The binder covers a surface of a thioredoxin family protein from a Flavobacteriaceae bacterium where a helix, several strands and their loops meet. Hydrophobic side chains line the middle of this surface, and charged and polar ones ring it.

Target sequence: MARFGDLIDIEVPVLLEFYIEQDEISNTMYPVLKDVANALGKKAKVIKIDLEKNNKLAEALRIKGAPTLMIYKRGEMKWRQSGDEDANSLIDRLKDFCEN

The starting design, a 94-residue minibinder: EKELEKALKKFRKFLKEFAKEQKEEGEEPISLDDAEVLGFIMFHILKQIVGEDFISDDFREEFFEAFGESFYADENNNIIEFDFDPVIEFLERQ

Here is the predicted structure of the unmutated complex.
Amino acid sequence: MARFGDLIDIEVPVLLEFYIEQDEISNTMYPVLKDVANALGKKAKVIKIDLEKNNKLAEALRIKGAPTLMIYKRGEMKWRQSGDEDANSLIDRLKDFCEN
Amino acid sequence: EKELEKALKKFRKFLKEFAKEQKEEGEEPISLDDAEVLGFIMFHILKQIVGEDFISDDFREEFFEAFGESFYADENNNIIEFDFDPVIEFLERQ
Repeated sequence: MARFGDLIDIEVPVLLEFYIEQDEISNTMYPVLKDVANALGKKAKVIKIDLEKNNKLAEALRIKGAPTLMIYKRGEMKWRQSGDEDANSLIDRLKDFCEN
Repeated sequence: EKELEKALKKFRKFLKEFAKEQKEEGEEPISLDDAEVLGFIMFHILKQIVGEDFISDDFREEFFEAFGESFYADENNNIIEFDFDPVIEFLERQ
């Protein structure tokens, strides 16, 4: 049986979006993140987190609004941005962490 | 030192409040696959609170091992409960 520690040692970068369901700018990220996921496949993991359902997490991360984007690799936050971003910029940024 | 103990107490309070919120909001269970990323997020929050000077490679490994013992999942790999006692006990030894 695999231990949780083995599961958490992800070698690929993880892109996180904190979103608000009714937020117009957050909604523009849906097709962007689909494009990122399609372009990178298994080379990256893309996760969306509902900001309003995760208030304690948002407070601890000092998130002020949506969308907020983060990239993690091997348990380290490598990048964070408040506001939206385009797919090509996100793909390029994630690729920098796929081989490192 | 008293500053480290205060920081760890703040992190432990966060863990208990997070677990309570997840139990109360319970609309969508967290998948075991998402637990991996949650661990990354929790470790980052810990580092923000205590400062990176207190974080060694051994500390990191022990944190993730303790975090991995802090939830119960069903047969569909959905997390049904968080119990962060393993993490809290690890932190109290520091």

The binder's first helix lies along target residues Asn54 to Ala60, its second crosses Val14, Leu16 and Tyr72, and its third reaches Phe4 and Ile8. All structures and the effects of all changes are computed, not measured. Each step alters the template, meaning the best design so far, and changes always refer to binder residues.

Step 1. What does E17A mean for binding to the target?

Result: Predicted binding is essentially unaltered, so the template stays. Glu17, in the first helix, forms a salt bridge with target Lys56. Alanine gives up the charge pair but still touches that lysine, and binder Glu25 gains contact with target Lys53. The bridge appears dispensable, as exposed ones often are.

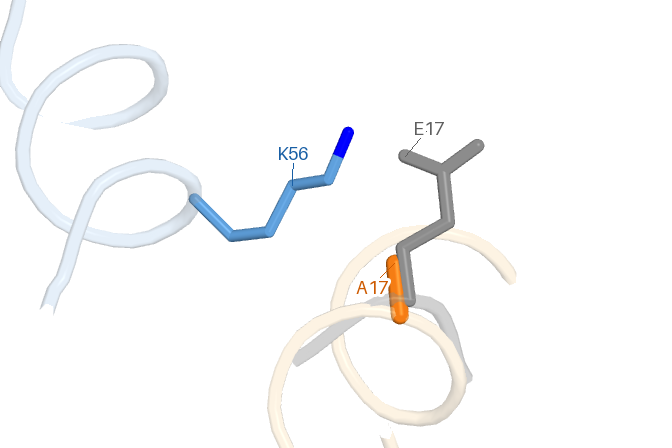
E17A beside target Lys56, with the old side chain in gray, the new one in orange and target residues in blue. In every panel, a dashed line is a polar contact in that particular model; a bond that most other predictions lack is treated as absent in the text.

Step 2. If I introduce F40M, does binding go down?

Result: No, it is predicted to go up, and F40M enters the template. In the second helix, Phe40 lies against target Ile8, Ile10, Val14, Tyr72, Arg74 and Gly75. Methionine keeps only Val14, Tyr72 and Gly75. Binder Asp33 also loses a backbone hydrogen bond to target Lys45, and binder Lys47 its salt bridge to target Glu76. These losses do not explain the gain, though a flexible chain may fit here more easily than a rigid ring.

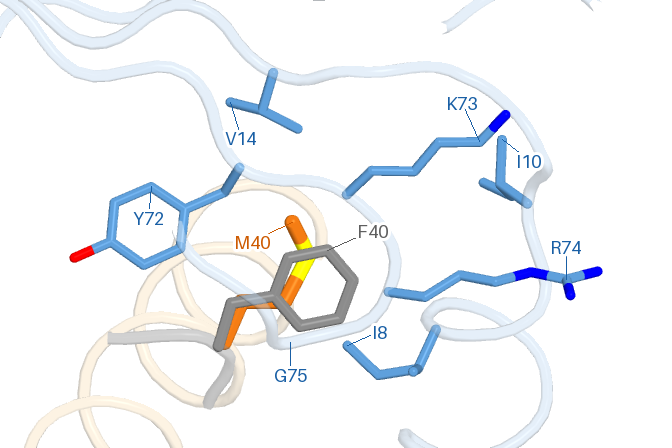
F40M among target Ile8, Ile10, Val14, Tyr72, Arg74 and Gly75.

Step 3. Is the M40Q+H44F version a better binder than the template?

Result: No, they are predicted to be on par, and neither change is kept. Gln40 trades contact with target Val14 for Ile10 and hydrogen-bonds to the backbone of Arg74 and Gly75. A helical turn away, Phe44 retains the histidine's contacts with target Tyr72 and Met77 and adds Leu61. Both changes may be tolerated, or one may offset the other.

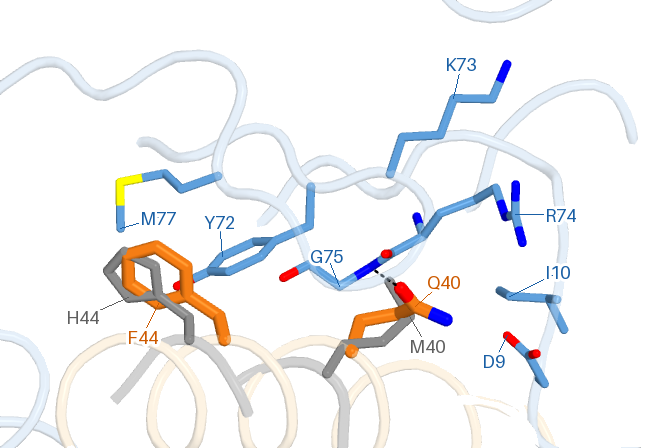
M40Q+H44F near target Ile10, Tyr72, Arg74, Gly75 and Met77.

Step 4. Were the binder to carry D33E+R60D, how would it fare?

Result: Likely far worse than the template, by prediction, so both are dropped. Asp33, in the loop before the second helix, has a salt bridge to target Lys45 in this template, whereas Glu33 holds that lysine through a backbone hydrogen bond. In the third helix, Arg60 rests against target Arg74 and hydrogen-bonds to its backbone. The short, oppositely charged Asp60 makes no lasting contact. Either change could be responsible.

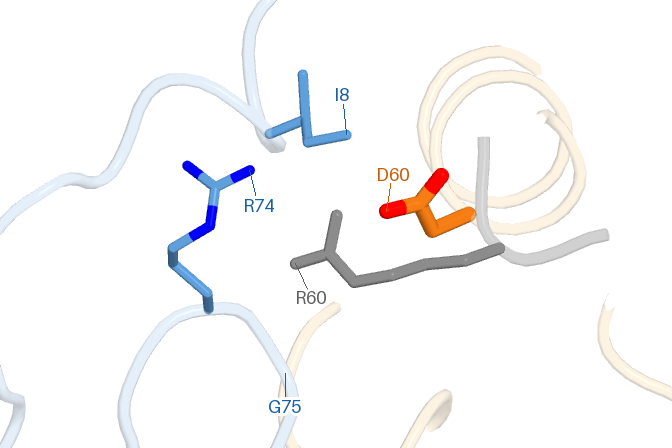
R60D near target Ile8, Arg74 and Gly75.

Step 5. Does M40Y+H44W strengthen the binder's hold on the target?

Result: No, predicted binding gets weaker, and the template stands. Tyr40 leaves target Val14 and Tyr72, instead lying against Arg74 and Gly75 and hydrogen-bonding to the Ile10 backbone. Trp44 adds target Leu61 to Tyr72 and Met77. Binder Lys47 regains its bridge to target Glu76, but binder Glu52 comes near that same negative charge. The larger rings may together crowd this patch.

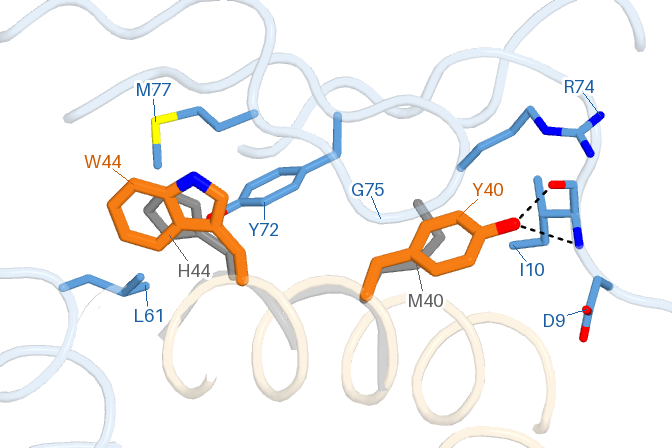
M40Y+H44W with target Ile10, Leu61, Tyr72, Arg74, Gly75 and Met77.

Step 6. What would you expect from G39Y+I41W?

Result: Expect much weaker binding, so neither change is adopted. In the second helix, Gly39 has no stable target contact, while Ile41 nestles against target Leu16, Leu57 and Leu61. The variant cannot be placed reliably on the target, so its contacts are unknown. Tryptophan may overfill the hydrophobic centre, or tyrosine may lack room where glycine sat.

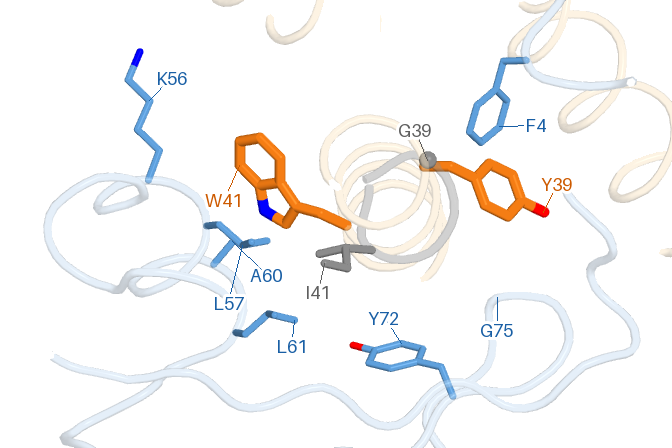
G39Y+I41W with target Phe4, Leu57, Leu61 and Tyr72.

Step 7. How does F18L+F64L affect binding?

Result: Predicted binding is reduced, and the pair is discarded. Phe18, in the first helix, presses on target Leu57, while the smaller leucine only grazes Lys56 and Leu57. In the third helix, Leu64 touches target Ile8 just as Phe64 does. The contacts point toward lost reach at position 18, but this step cannot separate the changes.

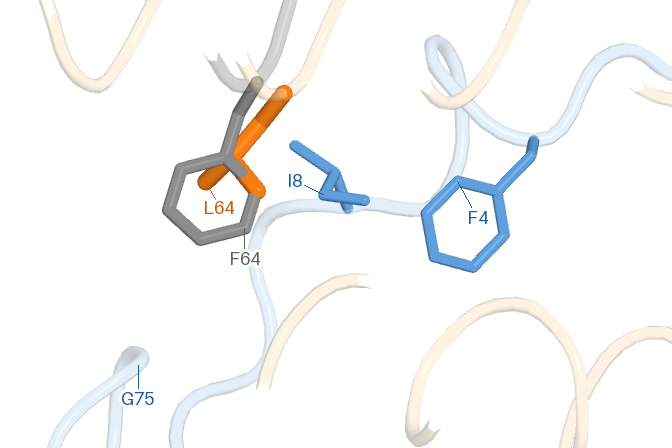
F64L near target Phe4, Ile8 and Gly75.

Step 8. If I introduce E21L, does binding go down?

Result: Yes, it is predicted to drop sharply, so Glu21 stays. This first-helix glutamate lies along target Asn54, Asn55 and Lys56, hydrogen-bonding to the Asn55 side chain and the backbone of Asn55 and Lys56. Leucine cannot make those bonds and touches only Lys56. Binder Phe14 also loses target Leu57, and binder Gln22 its hydrogen bond to target Asn54. The carboxylate probably anchors the helix by capping exposed backbone NH groups at the start of the target's helix.

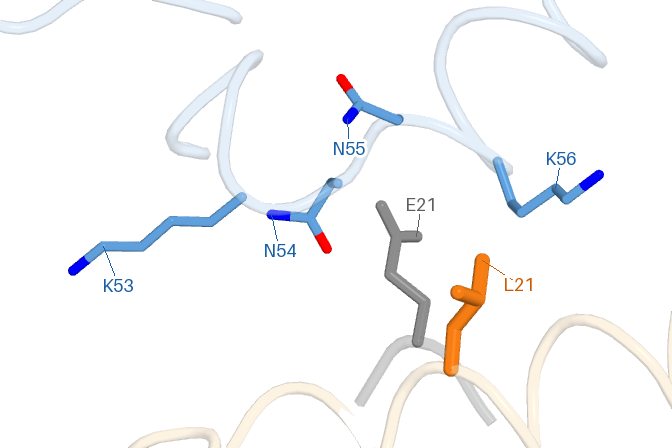
E21L facing target Lys53, Asn54, Asn55 and Lys56.

Step 9. Is the H44R version a better binder than the template?

Result: No, it is predicted to be much poorer, and His44 remains. Arginine touches the same target residues, Tyr72 and Met77, and binder Gln48 even gains a hydrogen bond to the backbone of target Ala60. The contacts do not account for the loss. Possibly a full positive charge is costly against these largely nonpolar partners.

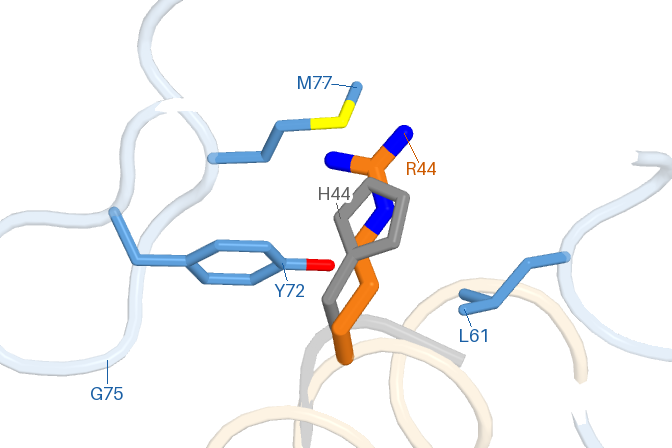
H44R beside target Leu61, Tyr72, Gly75 and Met77.

Step 10. Were the binder to carry D33N, how would it fare?

Result: Likely better than the template, by prediction, and D33N is carried forward with F40M. The aspartate's salt bridge to target Lys45 disappears, and asparagine has no consistent target contact, so no new interaction explains the gain. With binder Asp34 and Glu36 nearby, removing a charge may ease repulsion within this acidic stretch.

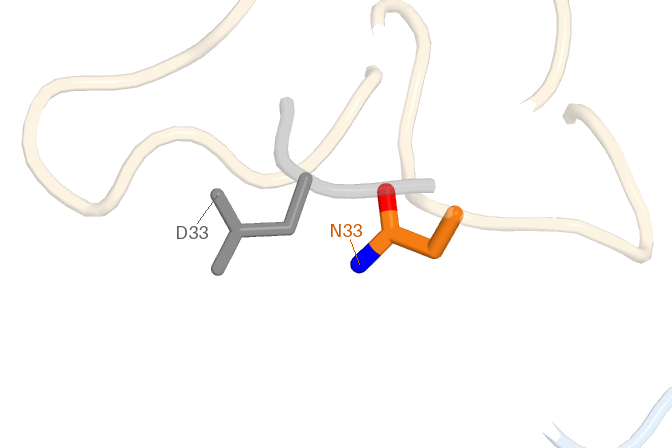
D33N, with the old binder laid onto the new pose and no target residue close enough to be drawn.

Step 11. Does I41L strengthen the binder's hold on the target?

Result: No, predicted binding weakens, and Ile41 is retained. Leucine keeps target Leu16 and Leu57 but swaps Leu61 for Tyr72. Binder His44 gains a hydrogen bond to that tyrosine, while binder Val37 loses target Val14 and binder Arg60 loses a salt bridge to target Asp9. Since leucine and isoleucine are the same size, this site seems sensitive to where the side chain branches.

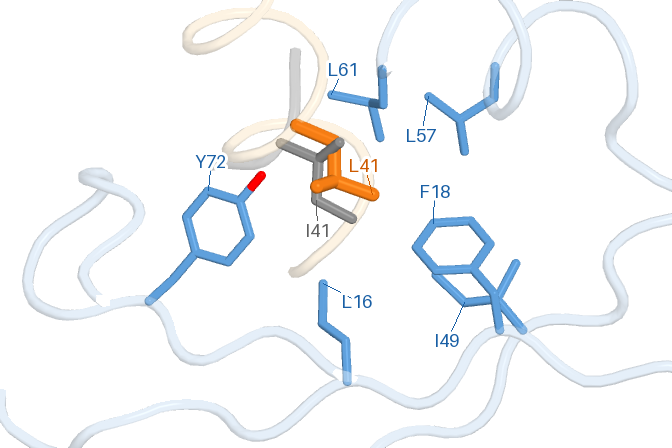
I41L among target Leu16, Leu57, Leu61 and Tyr72.

Step 12. What would you expect from N33E+G68E?

Result: Expect weaker binding, which leaves the template as it is. Unlike asparagine, Glu33 forms a salt bridge with target Lys45. In the third helix, Gly68 only brushes target Arg3 and Phe4, whereas Glu68 lies against both and hydrogen-bonds to the Phe4 backbone. The added contacts do not explain the decline. Restoring charge to the acidic loop may contribute, as may losing glycine's flexibility.

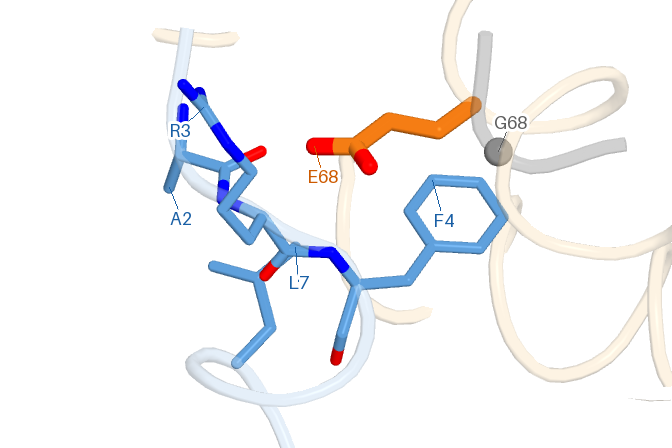
G68E next to target Ala2, Arg3, Phe4 and Leu7.

Step 13. What does E21L do to binding now that the template has Asn33?

Result: Predicted binding is again greatly reduced, and the change is set aside. The hydrogen bonds to target Asn55 and Lys56 vanish, leaving leucine against Lys56 alone. Binder Phe14 loses target Leu57, and binder Glu25 loses target Lys53. A similar result in both backgrounds supports Glu21 as a polar anchor.

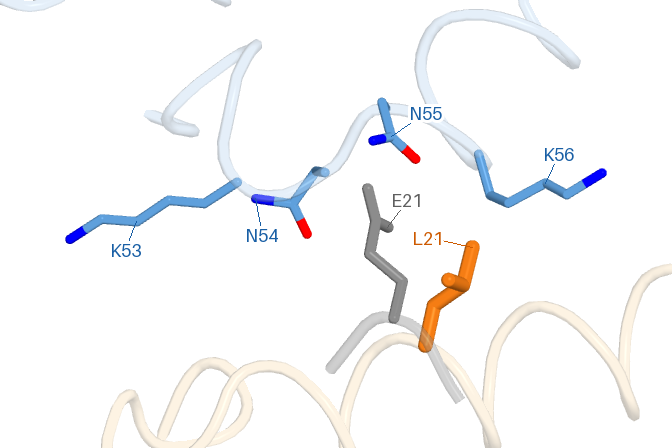
E21L in the Asn33 template, near target Lys53, Asn54, Asn55 and Lys56.

Step 14. If I introduce F18D, does binding go down?

Result: Yes, it is predicted to fall steeply, so Phe18 stays. The ring covers target Lys56 and Leu57 in the template, and with aspartate no dependable arrangement of the complex emerges. A small, charged side chain presumably cannot replace that hydrophobic cover, even with a lysine close by.

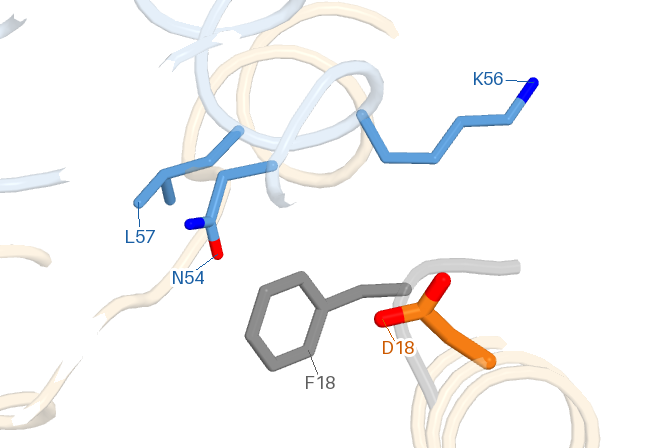
F18D laid onto the earlier design's pose, with target Asn54, Lys56 and Leu57.

Step 15. Is the E25N+F64Y version a better binder than the template?

Result: Yes, it is predicted to bind better, and both changes join the template. At the end of the first helix, Asn25 keeps the glutamate's contact with target Lys53 and adds a hydrogen bond to its backbone. Tyr64 sits against target Leu7, where phenylalanine meets Ile8.

Elsewhere, binder His44 gains a hydrogen bond to target Tyr72, and binder Phe71 pairs backbone to backbone with target Phe4. Binder Glu36 loses target Leu7, Val37 loses target Val14, and Arg60 loses its bond to the target's Arg74 backbone. The new hydrogen bonds may outweigh these losses, but neither change can be credited alone.

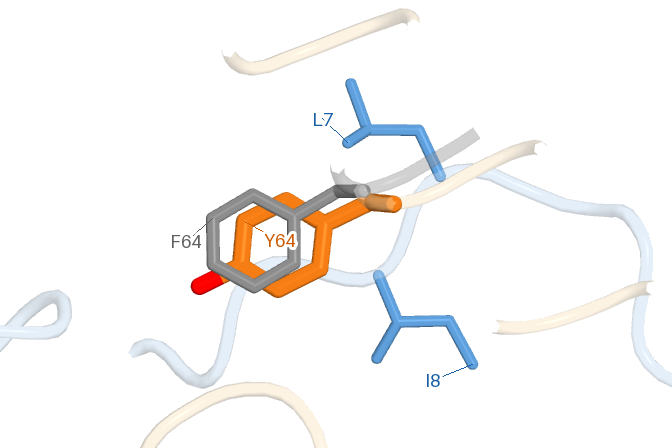
F64Y beside target Leu7 and Ile8.

Step 16. Were the binder to carry N33E alone, how would it fare?

Result: Likely far worse than the template, by prediction, so Asn33 stays. Glu33 touches target Lys45, which asparagine does not, but forms no salt bridge. Binder Glu36 gains target Phe4 and Leu7, and binder Val37 regains target Val14. In the loop, however, Ser31 loses target Lys53 and its hydrogen bond to Asn54, and Leu32 loses target Ile49. Glutamate seems to unseat the loop, consistent with the neutral residue also outperforming aspartate.

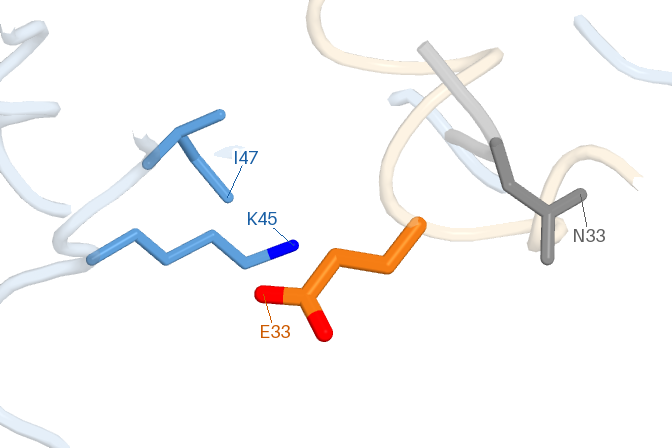
N33E near target Lys45 and Ile47, with the old binder laid onto the new pose.

The best design overall comes from step 15 and carries E25N+D33N+F40M+F64Y. Its interface is modelled with confidence, and it is predicted to bind far better than the starting design.

Final sequence: EKELEKALKKFRKFLKEFAKEQKENGEEPISLNDAEVLGMIMFHILKQIVGEDFISDDFREEFYEAFGESFYADENNNIIEFDFDPVIEFLERQ

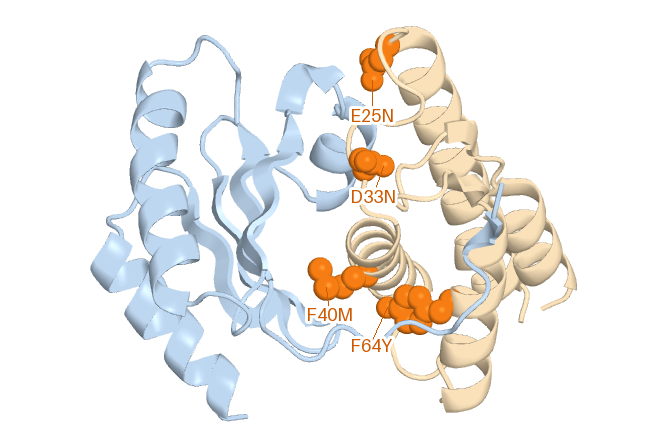
The whole final complex, with the target in pale blue, the binder in pale orange and side chains that differ from the start as orange spheres.

What does this target want from a binder?

The predictions favor a closely fitted hydrophobic centre: binder Phe18 over target Lys56 and Leu57, Ile41 against target Leu16 and Leu57, and a flexible Met40 against target Val14 and Tyr72. Position 44 suits histidine beside target Tyr72 and Met77, although phenylalanine is tolerated when paired with Gln40.

At the rim, they favor hydrogen bonds to the target's backbone, above all from binder Glu21 to Asn55 and Lys56, along with a neutral asparagine at binder position 33. Asn25 and Tyr64 are favored as a pair. Binder Phe71 and Ala73 also pair with the backbone of target Phe4 and Ala2 in the final model, though neither is varied here.

The predictions argue against leucine at binder positions 21 and 41, aspartate at 18, acidic residues at 33, arginine at 44, and the bulky aromatic pairs tried in the second helix. They also caution against chasing contacts for their own sake, since the salt bridges from positions 17 and 33 appear expendable and some changes improve predicted binding while touching less of the target.